# Reading a Nanobody Interface, One Edit at a Time

The target is a protein from an Acidobacteriota bacterium, annotated as an ATP-dependent DNA ligase, the kind of enzyme that seals breaks in DNA strands. The chain below may be only one domain of it.

Target sequence: MTHTCFVCGWSEPRGSRPFFAALLLGIPDEQGELRYVGRVASGFTDAQLGLVWKQLQALKSRTSPLAVIPETKERAHWVKPKLAVRVQFSGWMKDGRLRRPVFEGLEIDARRERAHKERSAIAADATRRD

The binder is a nanobody, a single antibody domain that usually grips with three loops: CDR1, CDR2 and CDR3. Numbers here simply count along each chain.

Starting nanobody: EVQLLESGGGLVQPGGSLRLSCAASGRTLSLLIMGWFRQAPGKGREFVATIALILGGTYYGDSVKGRFTISRDNSKNTAYLQMNSLRAEDTAVYYCAASDHFGRYISDPNEYEYWGQGTQVTVSS

Computed backbone of the complex, before any changes:
């Protein structure tokens, strides 16, 4: 299963892991308030870790964007929810959290790919009509 | 770096309909939400409706639920507000708003970075 989530924060790295231990994820509820749905710690290439980390530094916030702040054992650092990510997961837990989420990529990259394909399809169709 | 241009406002009788459009230009791929606020004389900006551009969710103010519908056309970077069953109290300047982040409160105008110039909607017999 795949879902798009907003990055609401990150947790302190542990051991030798650079940058962050996990991304803290939120999804809008029916009222448009961000609900915490879990953390994603795996699925990043080394390059993706660095790129995501750079973006997180530009988005730091002193306040949480989440409607209900989760209890975490690691220190959480909050960010403005600008960064959208795709995650693969095994299903929904009873408390509404993602089961075993794995990072798949940034949503903005998928949107750029779709926009480029749409322009190419429109141009090809216009040429074909002649 | 994002510009918003509203259109479709005007004078309409009670019970009538109007369709507002908001065309976005510039760095539009970064936008996450687009929506509408309205402001009547002597009042603050009131949340009308917002659409989440990635997830597709729609959100409405209590005073317009069931009468207004927000939609969008990704190929044109345009959001639409279909306003039905209009009432005198819907008279206001309607502002398109957008943001490159999803805010804590979707109904809070401070969560929106980009604003249009506004379009007047007048509901009068």
């Amino acid at each position: 299963m795949t879902h798009t989530c907003f990055v609401c924060g990150w947790s302190e790295p542990r051991g030798s892991r650079p940058f962050f231990a996990a991304l803290l994820l939120g999804i809008p509820d029916e009222q448009g308030e961000l609900r915490y749905v879990g953390r994603v710690a795996s699925g990043f290439t080394d390059a993706q870790l660095g790129l995501v980390w750079k973006q997180l530094q530009a988005l730091k916030s002193r306040t949480s964007p989440l409607a209900v702040i989760p209890e975490t054992k690691e220190r959480a650092h909050w960010v403005k929810p600008k960064l959208a990510v795709r995650v693969q997961f095994s299903g929904w837990m009873k408390d509404g959290r993602l089961r075993r989420p794995v990072f798949e990529g940034l949503e903005i990259d998928a949107r750029r790919e779709r926009a480029h394909k749409e322009r190419s399809a429109i141009a090809a169709d216009a040429t074909r009509r002649d | 770096e994002v510009q918003l241009l509203e259109s479709g406002g005007g004078l309409v009788q009670p019970g009538g309909s109007l369709r507002l459009s908001c065309a976005a230009s510039g760095r539009t791929l970064s936008l996450l939400i687009m929506g509408w606020f309205r402001q009547a004389p002597g009042k603050g900006r009131e949340f009308v409706a917002t659409i989440a551009l990635i997830l597709g969710g729609t959100y409405y103010g209590d005073s317009v639920k069931g009468r207004f519908t927000i939609s969008r056309d990704n190929s044109k970077n345009t959001a639409y507000l279909q306003m039905n069953s209009l009432r005198a109290e819907d008279t206001a300047v309607y502002y398109c708003a957008a943001s490159d982040h999803f805010g804590r409160y979707i109904s809070d105008p401070n969560e929106y970075e980009y604003w249009g110039q506004g379009t007047q909607v007048t509901v009068s017999s």

The site on the target mixes characters. Strand residues F6, P28 and L34 offer greasy surface. K80 and K82, on a loop, and R111 and R112, on a helix, bring positive charge, while E30 and E33 are negative. In the starting nanobody, CDR1 sits by the helix and K82, CDR2 reaches the strands and the E30 to G32 stretch, and CDR3 spans the greasy patch and the lysines.

Everything here, shapes and outcomes alike, comes from computer-predicted structures judged at the binding interface, not from laboratory measurement. Each step alters the working design, meaning the best one so far. Try to answer each question before reading on.

## 1. L29F + Y59E

Q: True or false: the L29F + Y59E variant is predicted to bind the target less tightly than the working design does.

A: True, and by a wide margin, so the working design stays as it was. In CDR1, the binder's L29 packs against target R112, and its backbone hydrogen-bonds to R111. In CDR2, Y59 lies over E30, Q31 and G32. The model gives no trustworthy placement for either replacement. A negative E59 near the target's negative E30 is probably unwelcome, but the paired edits can't be separated.

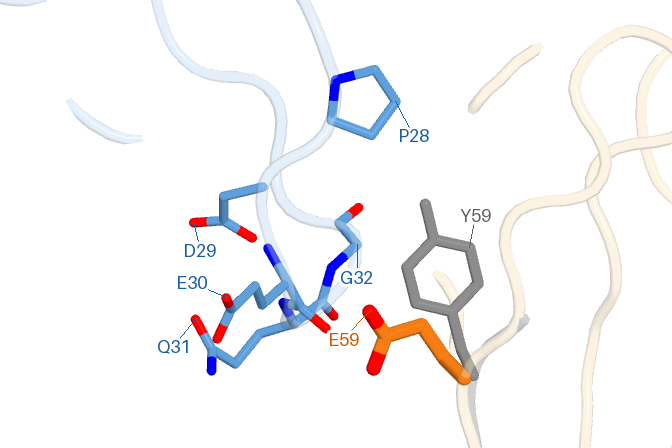
Close-up of Y59E laid onto the earlier design's pose, with the old side chain gray, the new one orange and target residues P28, D29, E30, Q31 and G32 blue. Each close-up shows one of several predicted models, with close polar atoms joined by dashes; the discussion ignores those that don't recur across predictions.

## 2. L29S

Q: Is this nanobody predicted to be a worse binder after L29S than the working design is?

A: Yes, it is predicted to bind worse, and the edit is dropped. Here position 29 changes alone. Leucine's contacts with target R111 and R112 can't be confirmed for serine, whose position is uncertain in the model. Serine is smaller and more polar, so lost greasy bulk is a likely reason.

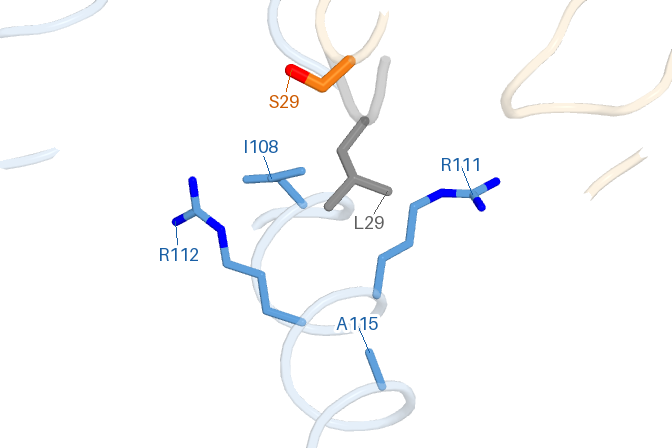
Close-up of L29S, with target residues I108, R111, R112 and A115.

## 3. D100E

Q: When you have a moment, how does the D100E variant compare with the working design in predicted affinity for the target?

A: It outperforms it, and E100 joins the working design. This CDR3 residue faces target K82. Aspartate forms a salt bridge with that lysine, and glutamate keeps it. The charge is the same and the side chain slightly longer, which may suit the pairing better, though the contacts alone don't show why the prediction improves.

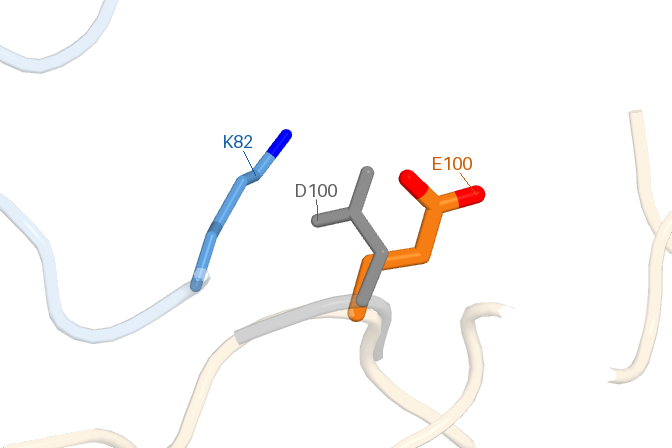
Close-up of D100E, with target residue K82.

## 4. Y59W + F102L

Q: Up, down, or flat: predicted binding after Y59W + F102L?

A: Down, steeply, and neither edit is kept. Binder Y59 covers target E30, Q31 and G32. F102, in CDR3, packs into F6, P28, G32 and L34, while its backbone pairs with that of P81. Neither new side chain is placed with confidence. Leucine lacks phenylalanine's flat ring, which may matter in that greasy patch, but the tryptophan could equally be to blame.

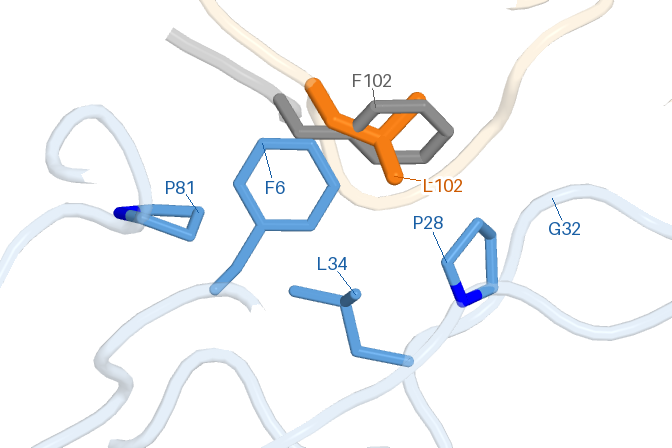
Close-up of F102L, with target residues F6, P28, G32, L34 and P81.

## 5. Y59R

Q: What is the expected affinity change for the Y59R variant?

A: A large decrease, so Y59 stays. This step tests position 59 by itself. On charge alone, arginine looks reasonable beside the target's E30, yet the model can't place it reliably, and tyrosine's contacts with E30, Q31 and G32 have no dependable substitute. Losing the aromatic ring probably costs more than the added charge returns.

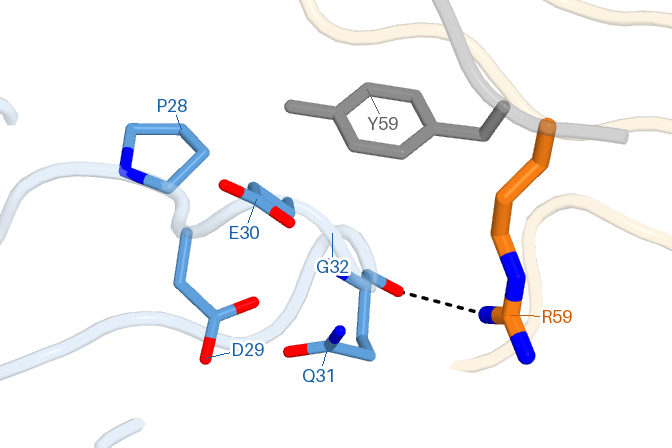
Close-up of Y59R, with target residues P28, D29, E30, Q31 and G32.

## 6. I54W + L55W

Q: True or false: with I54W + L55W, the nanobody is no longer predicted to bind the target as well as the working design.

A: True; it is predicted to bind far less well, and both edits are discarded. These CDR2 neighbors meet the target side by side: I54 against T4 and E107, L55 against T4 and P28. With two tryptophans, neither contact can be read with confidence. Two much larger side chains may simply crowd the space, though the step can't say which one does the harm.

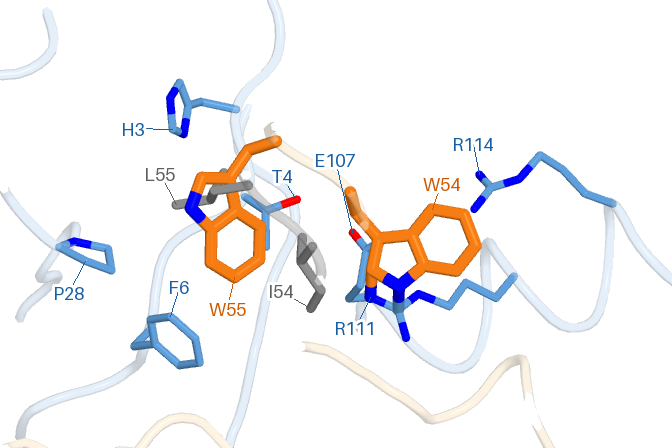
Close-up of I54W and L55W, with target residues H3, T4, F6, P28, E107, R111 and R114.

## 7. L29E

Q: True or false: the L29E variant is predicted to bind the target more tightly than the working design does.

A: False; it is predicted to bind much less tightly, and L29 remains. A negative residue near target R111 and R112 sounds promising, but the model shows no salt bridge. E29 only grazes I108 and R111, losing both the backbone hydrogen bond to R111 and the packing on R112. Elsewhere, binder Y105 gains contact with target E33 while I54 loses T4. Charge apparently doesn't repay the loss of leucine's greasy contact.

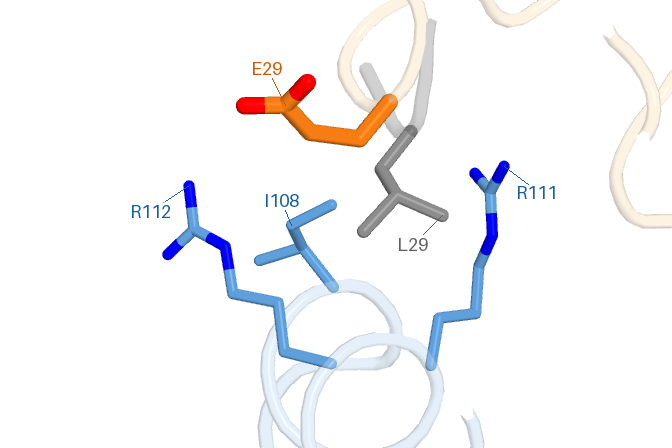
Close-up of L29E, with target residues I108, R111 and R112.

## 8. L32F

Q: Is this nanobody predicted to be a better binder after L32F than the working design is?

A: No, it is predicted to bind far worse, and the edit is not carried forward. Binder L32, in CDR1, packs on target F6 and K82. F32 keeps both and adds A84, so the contact list doesn't explain the drop. The larger ring may fit poorly, which is only a guess.

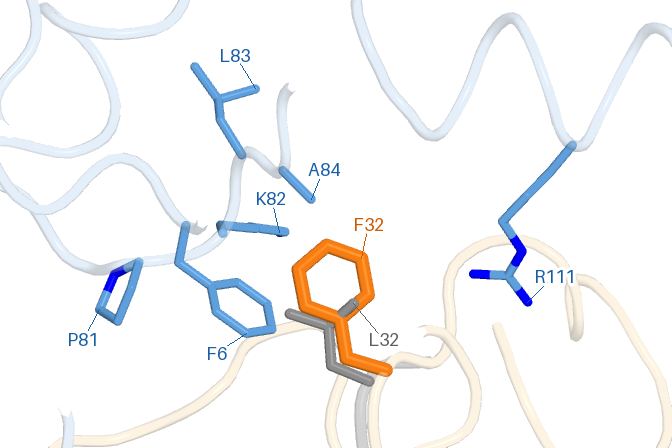
Close-up of L32F, with target residues F6, P81, K82, L83, A84 and R111.

## 9. L55Y + F102Y

Q: How, if you have a moment, does the L55Y + F102Y variant compare with the working design in predicted affinity?

A: It comes out ahead, and both tyrosines enter the working design. In CDR2, Y55 extends leucine's contacts with target T4 and P28 to H3, F6 and I27, and its side chain hydrogen-bonds to the backbone of T4. In CDR3, Y102 keeps the packing of F102 and its backbone pairing with P81, while adding a side-chain hydrogen bond to the backbone of G32. Nearby, binder I54 now touches F6, and Y59 hydrogen-bonds to the backbone of D29. Tyrosine's mix of ring and polar hydroxyl plausibly helps, but each edit's share is unknown here.

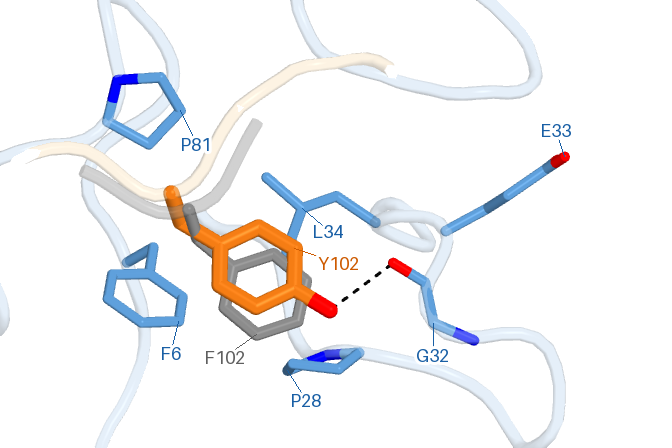
Close-up of F102Y, with target residues F6, P28, G32, E33, L34 and P81.

## 10. L29S + Y102M

Q: Up, down, or flat: predicted binding after L29S + Y102M?

A: Down, by a lot, so L29 and Y102 both stay. Neither serine nor methionine gets a reliable position. Methionine is greasy but has neither ring nor hydroxyl, so it can't repeat tyrosine's side-chain hydrogen bond to target G32. L29S was already predicted to hurt on its own in an earlier background, so the blame can't be assigned to Y102M alone.

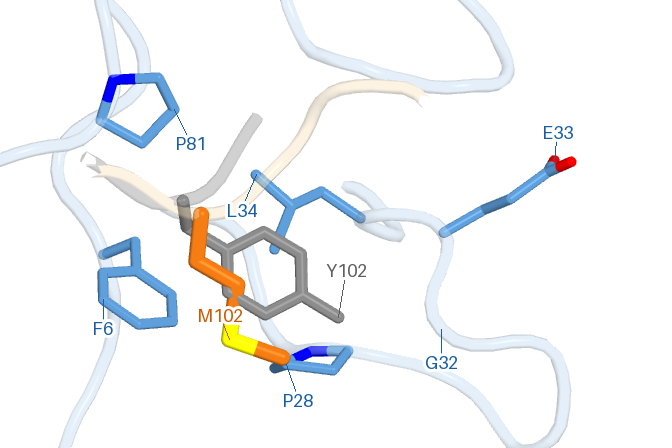
Close-up of Y102M laid onto the earlier design's pose, with target residues F6, P28, G32, E33, L34 and P81.

## 11. Y59N + R104Y

Q: What is the expected affinity change for the Y59N + R104Y variant?

A: A large decrease, and neither edit is adopted. Binder Y59 hydrogen-bonds to the backbone of target D29 and packs on Q31 and G32; R104, in CDR3, packs on P65. The model leaves both replacements without a dependable placement. Asparagine is polar but small and ringless, a plausible weakness, while the tyrosine's contribution remains unresolved.

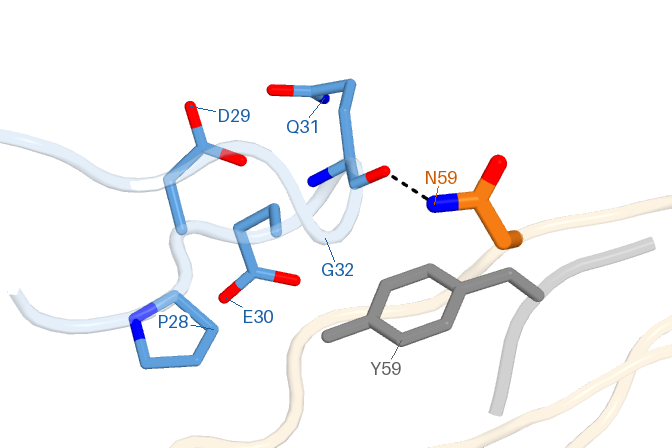
Close-up of Y59N, with target residues P28, D29, E30, Q31 and G32.

## 12. H101I

Q: True or false: with H101I, the nanobody is no longer predicted to bind the target as well as the working design.

A: False; it is predicted to bind far better, and I101 is carried forward. Histidine in this CDR3 position packs on target K80 and K82. Isoleucine holds both and adds P81 between them. A greasy side chain probably suits the proline and the carbon chains of the lysines better than polar histidine does.

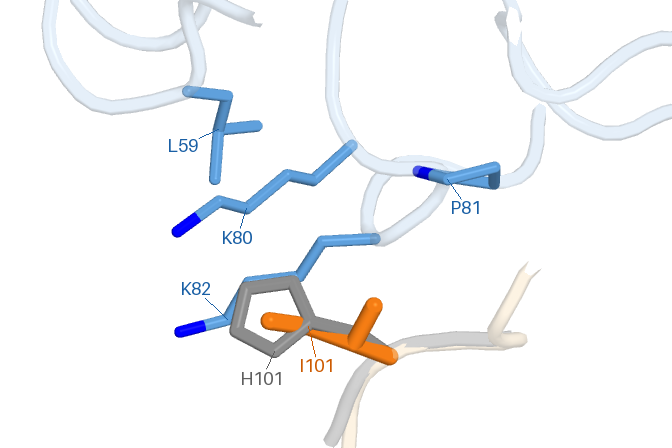
Close-up of H101I, with target residues L59, K80, P81 and K82.

## 13. L32F + I106F

Q: True or false: the L32F + I106F variant is predicted to bind the target more tightly than the working design does.

A: False; its predicted binding is much weaker, and both edits are left out. F32 again touches target F6, K82 and A84. F106, in CDR3, packs on G32, where I106 made only slight contact with Q31 and G32. Yet binder Y59 loses its hydrogen bond to D29 and its packing on E30, and R104 loses P65. The extra bulk may disturb these neighbors, but the step doesn't show which ring is responsible.

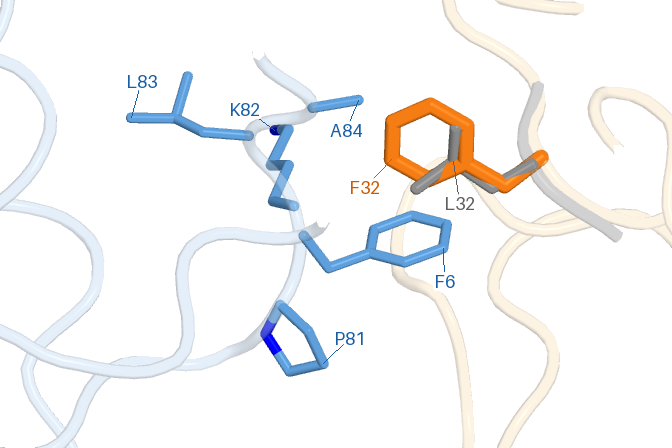
Close-up of L32F, with target residues F6, P81, K82, L83 and A84.

## 14. Y102F

Q: Is this nanobody predicted to be a better binder after Y102F than the working design is?

A: No, it is predicted to bind worse, so Y102 stays. This edit removes only the hydroxyl. F102 still packs on target F6, P28, G32 and L34 and keeps the backbone pairing with P81, but the side-chain hydrogen bond to the backbone of G32 is gone. That missing bond is the likeliest reason, and it suggests Y102 earns its place.

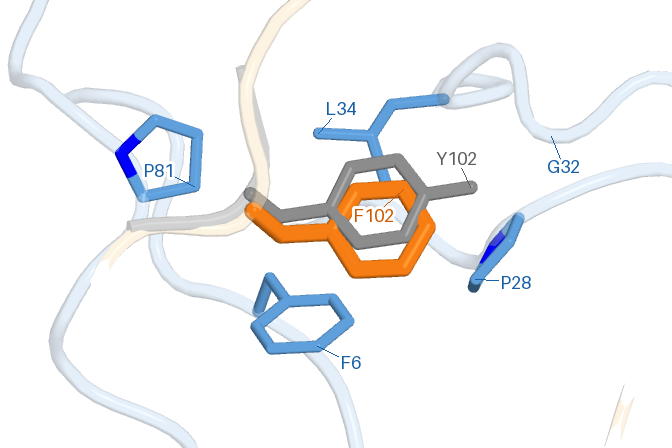
Close-up of Y102F, with target residues F6, P28, G32, L34 and P81.

## 15. L31E

Q: I would like to know, when you have a moment, how the L31E variant compares with the working design in predicted affinity.

A: It falls far short, and L31 is retained. This CDR1 leucine has only a light contact with target R111, and the model can't settle where glutamate goes. Opposite charges might have been expected to help, but no such pairing can be read. The contacts don't explain so large a drop.

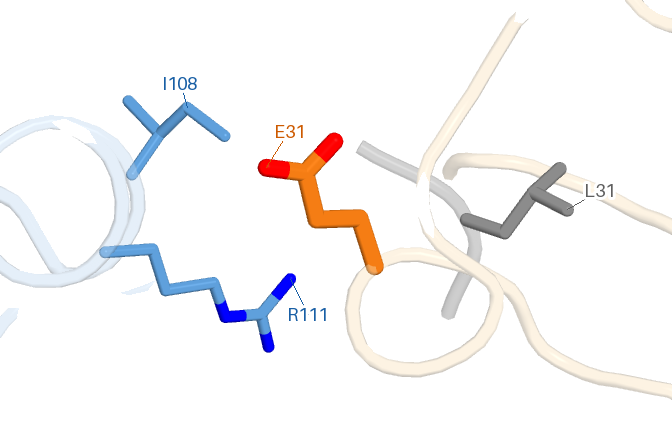
Close-up of L31E laid onto the earlier design's pose, with target residues I108 and R111.

## The design that emerges

The best design carries L55Y, D100E, H101I and F102Y, and is predicted to bind far better than the starting nanobody.

Final nanobody: EVQLLESGGGLVQPGGSLRLSCAASGRTLSLLIMGWFRQAPGKGREFVATIALIYGGTYYGDSVKGRFTISRDNSKNTAYLQMNSLRAEDTAVYYCAASEIYGRYISDPNEYEYWGQGTQVTVSS

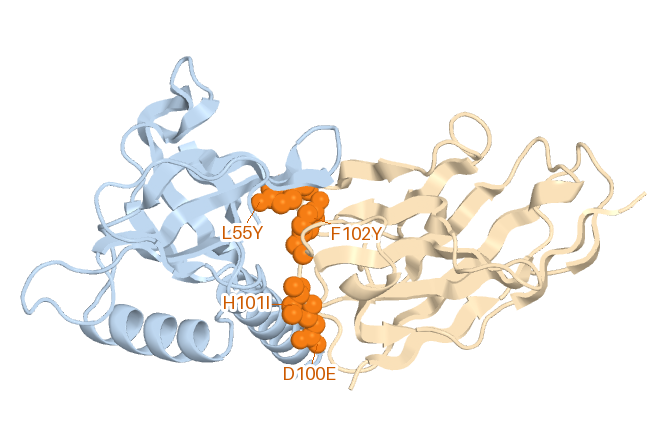
The whole final complex, with the target pale blue, the nanobody pale orange and the side chains that differ from the start shown as orange spheres.

## What this target wants from a binder

The predictions favor a CDR3 that combines charge, grease and a polar-tipped ring. Position 100 does best with a negative side chain facing target K82, glutamate ahead of aspartate. Position 101 favors greasy isoleucine over K80, P81 and K82. Position 102 favors tyrosine, whose ring packs on F6, P28 and L34 while its hydroxyl allows a hydrogen bond to the backbone of G32. R104 is worth keeping, since it pairs with E33 and packs on P65 in the final model, though its only replacement was tested alongside another edit.

In CDR2, tyrosine at 59 is favored over everything tried near E30, Q31 and G32; only arginine was tested there alone. Tyrosine at 55 looks promising against T4 and P28, but it arrived with F102Y, so its own value is unproven. Tryptophan at both 54 and 55 is best avoided.

In CDR1, the predictions favor leucine at 29, 31 and 32. Serine or glutamate at 29 is expected to weaken binding, as is glutamate at 31, despite the nearby arginines. Phenylalanine at 32 fared badly alone and in combination, even with an added contact. Opposite charge and longer contact lists are therefore useful hints here, not guarantees.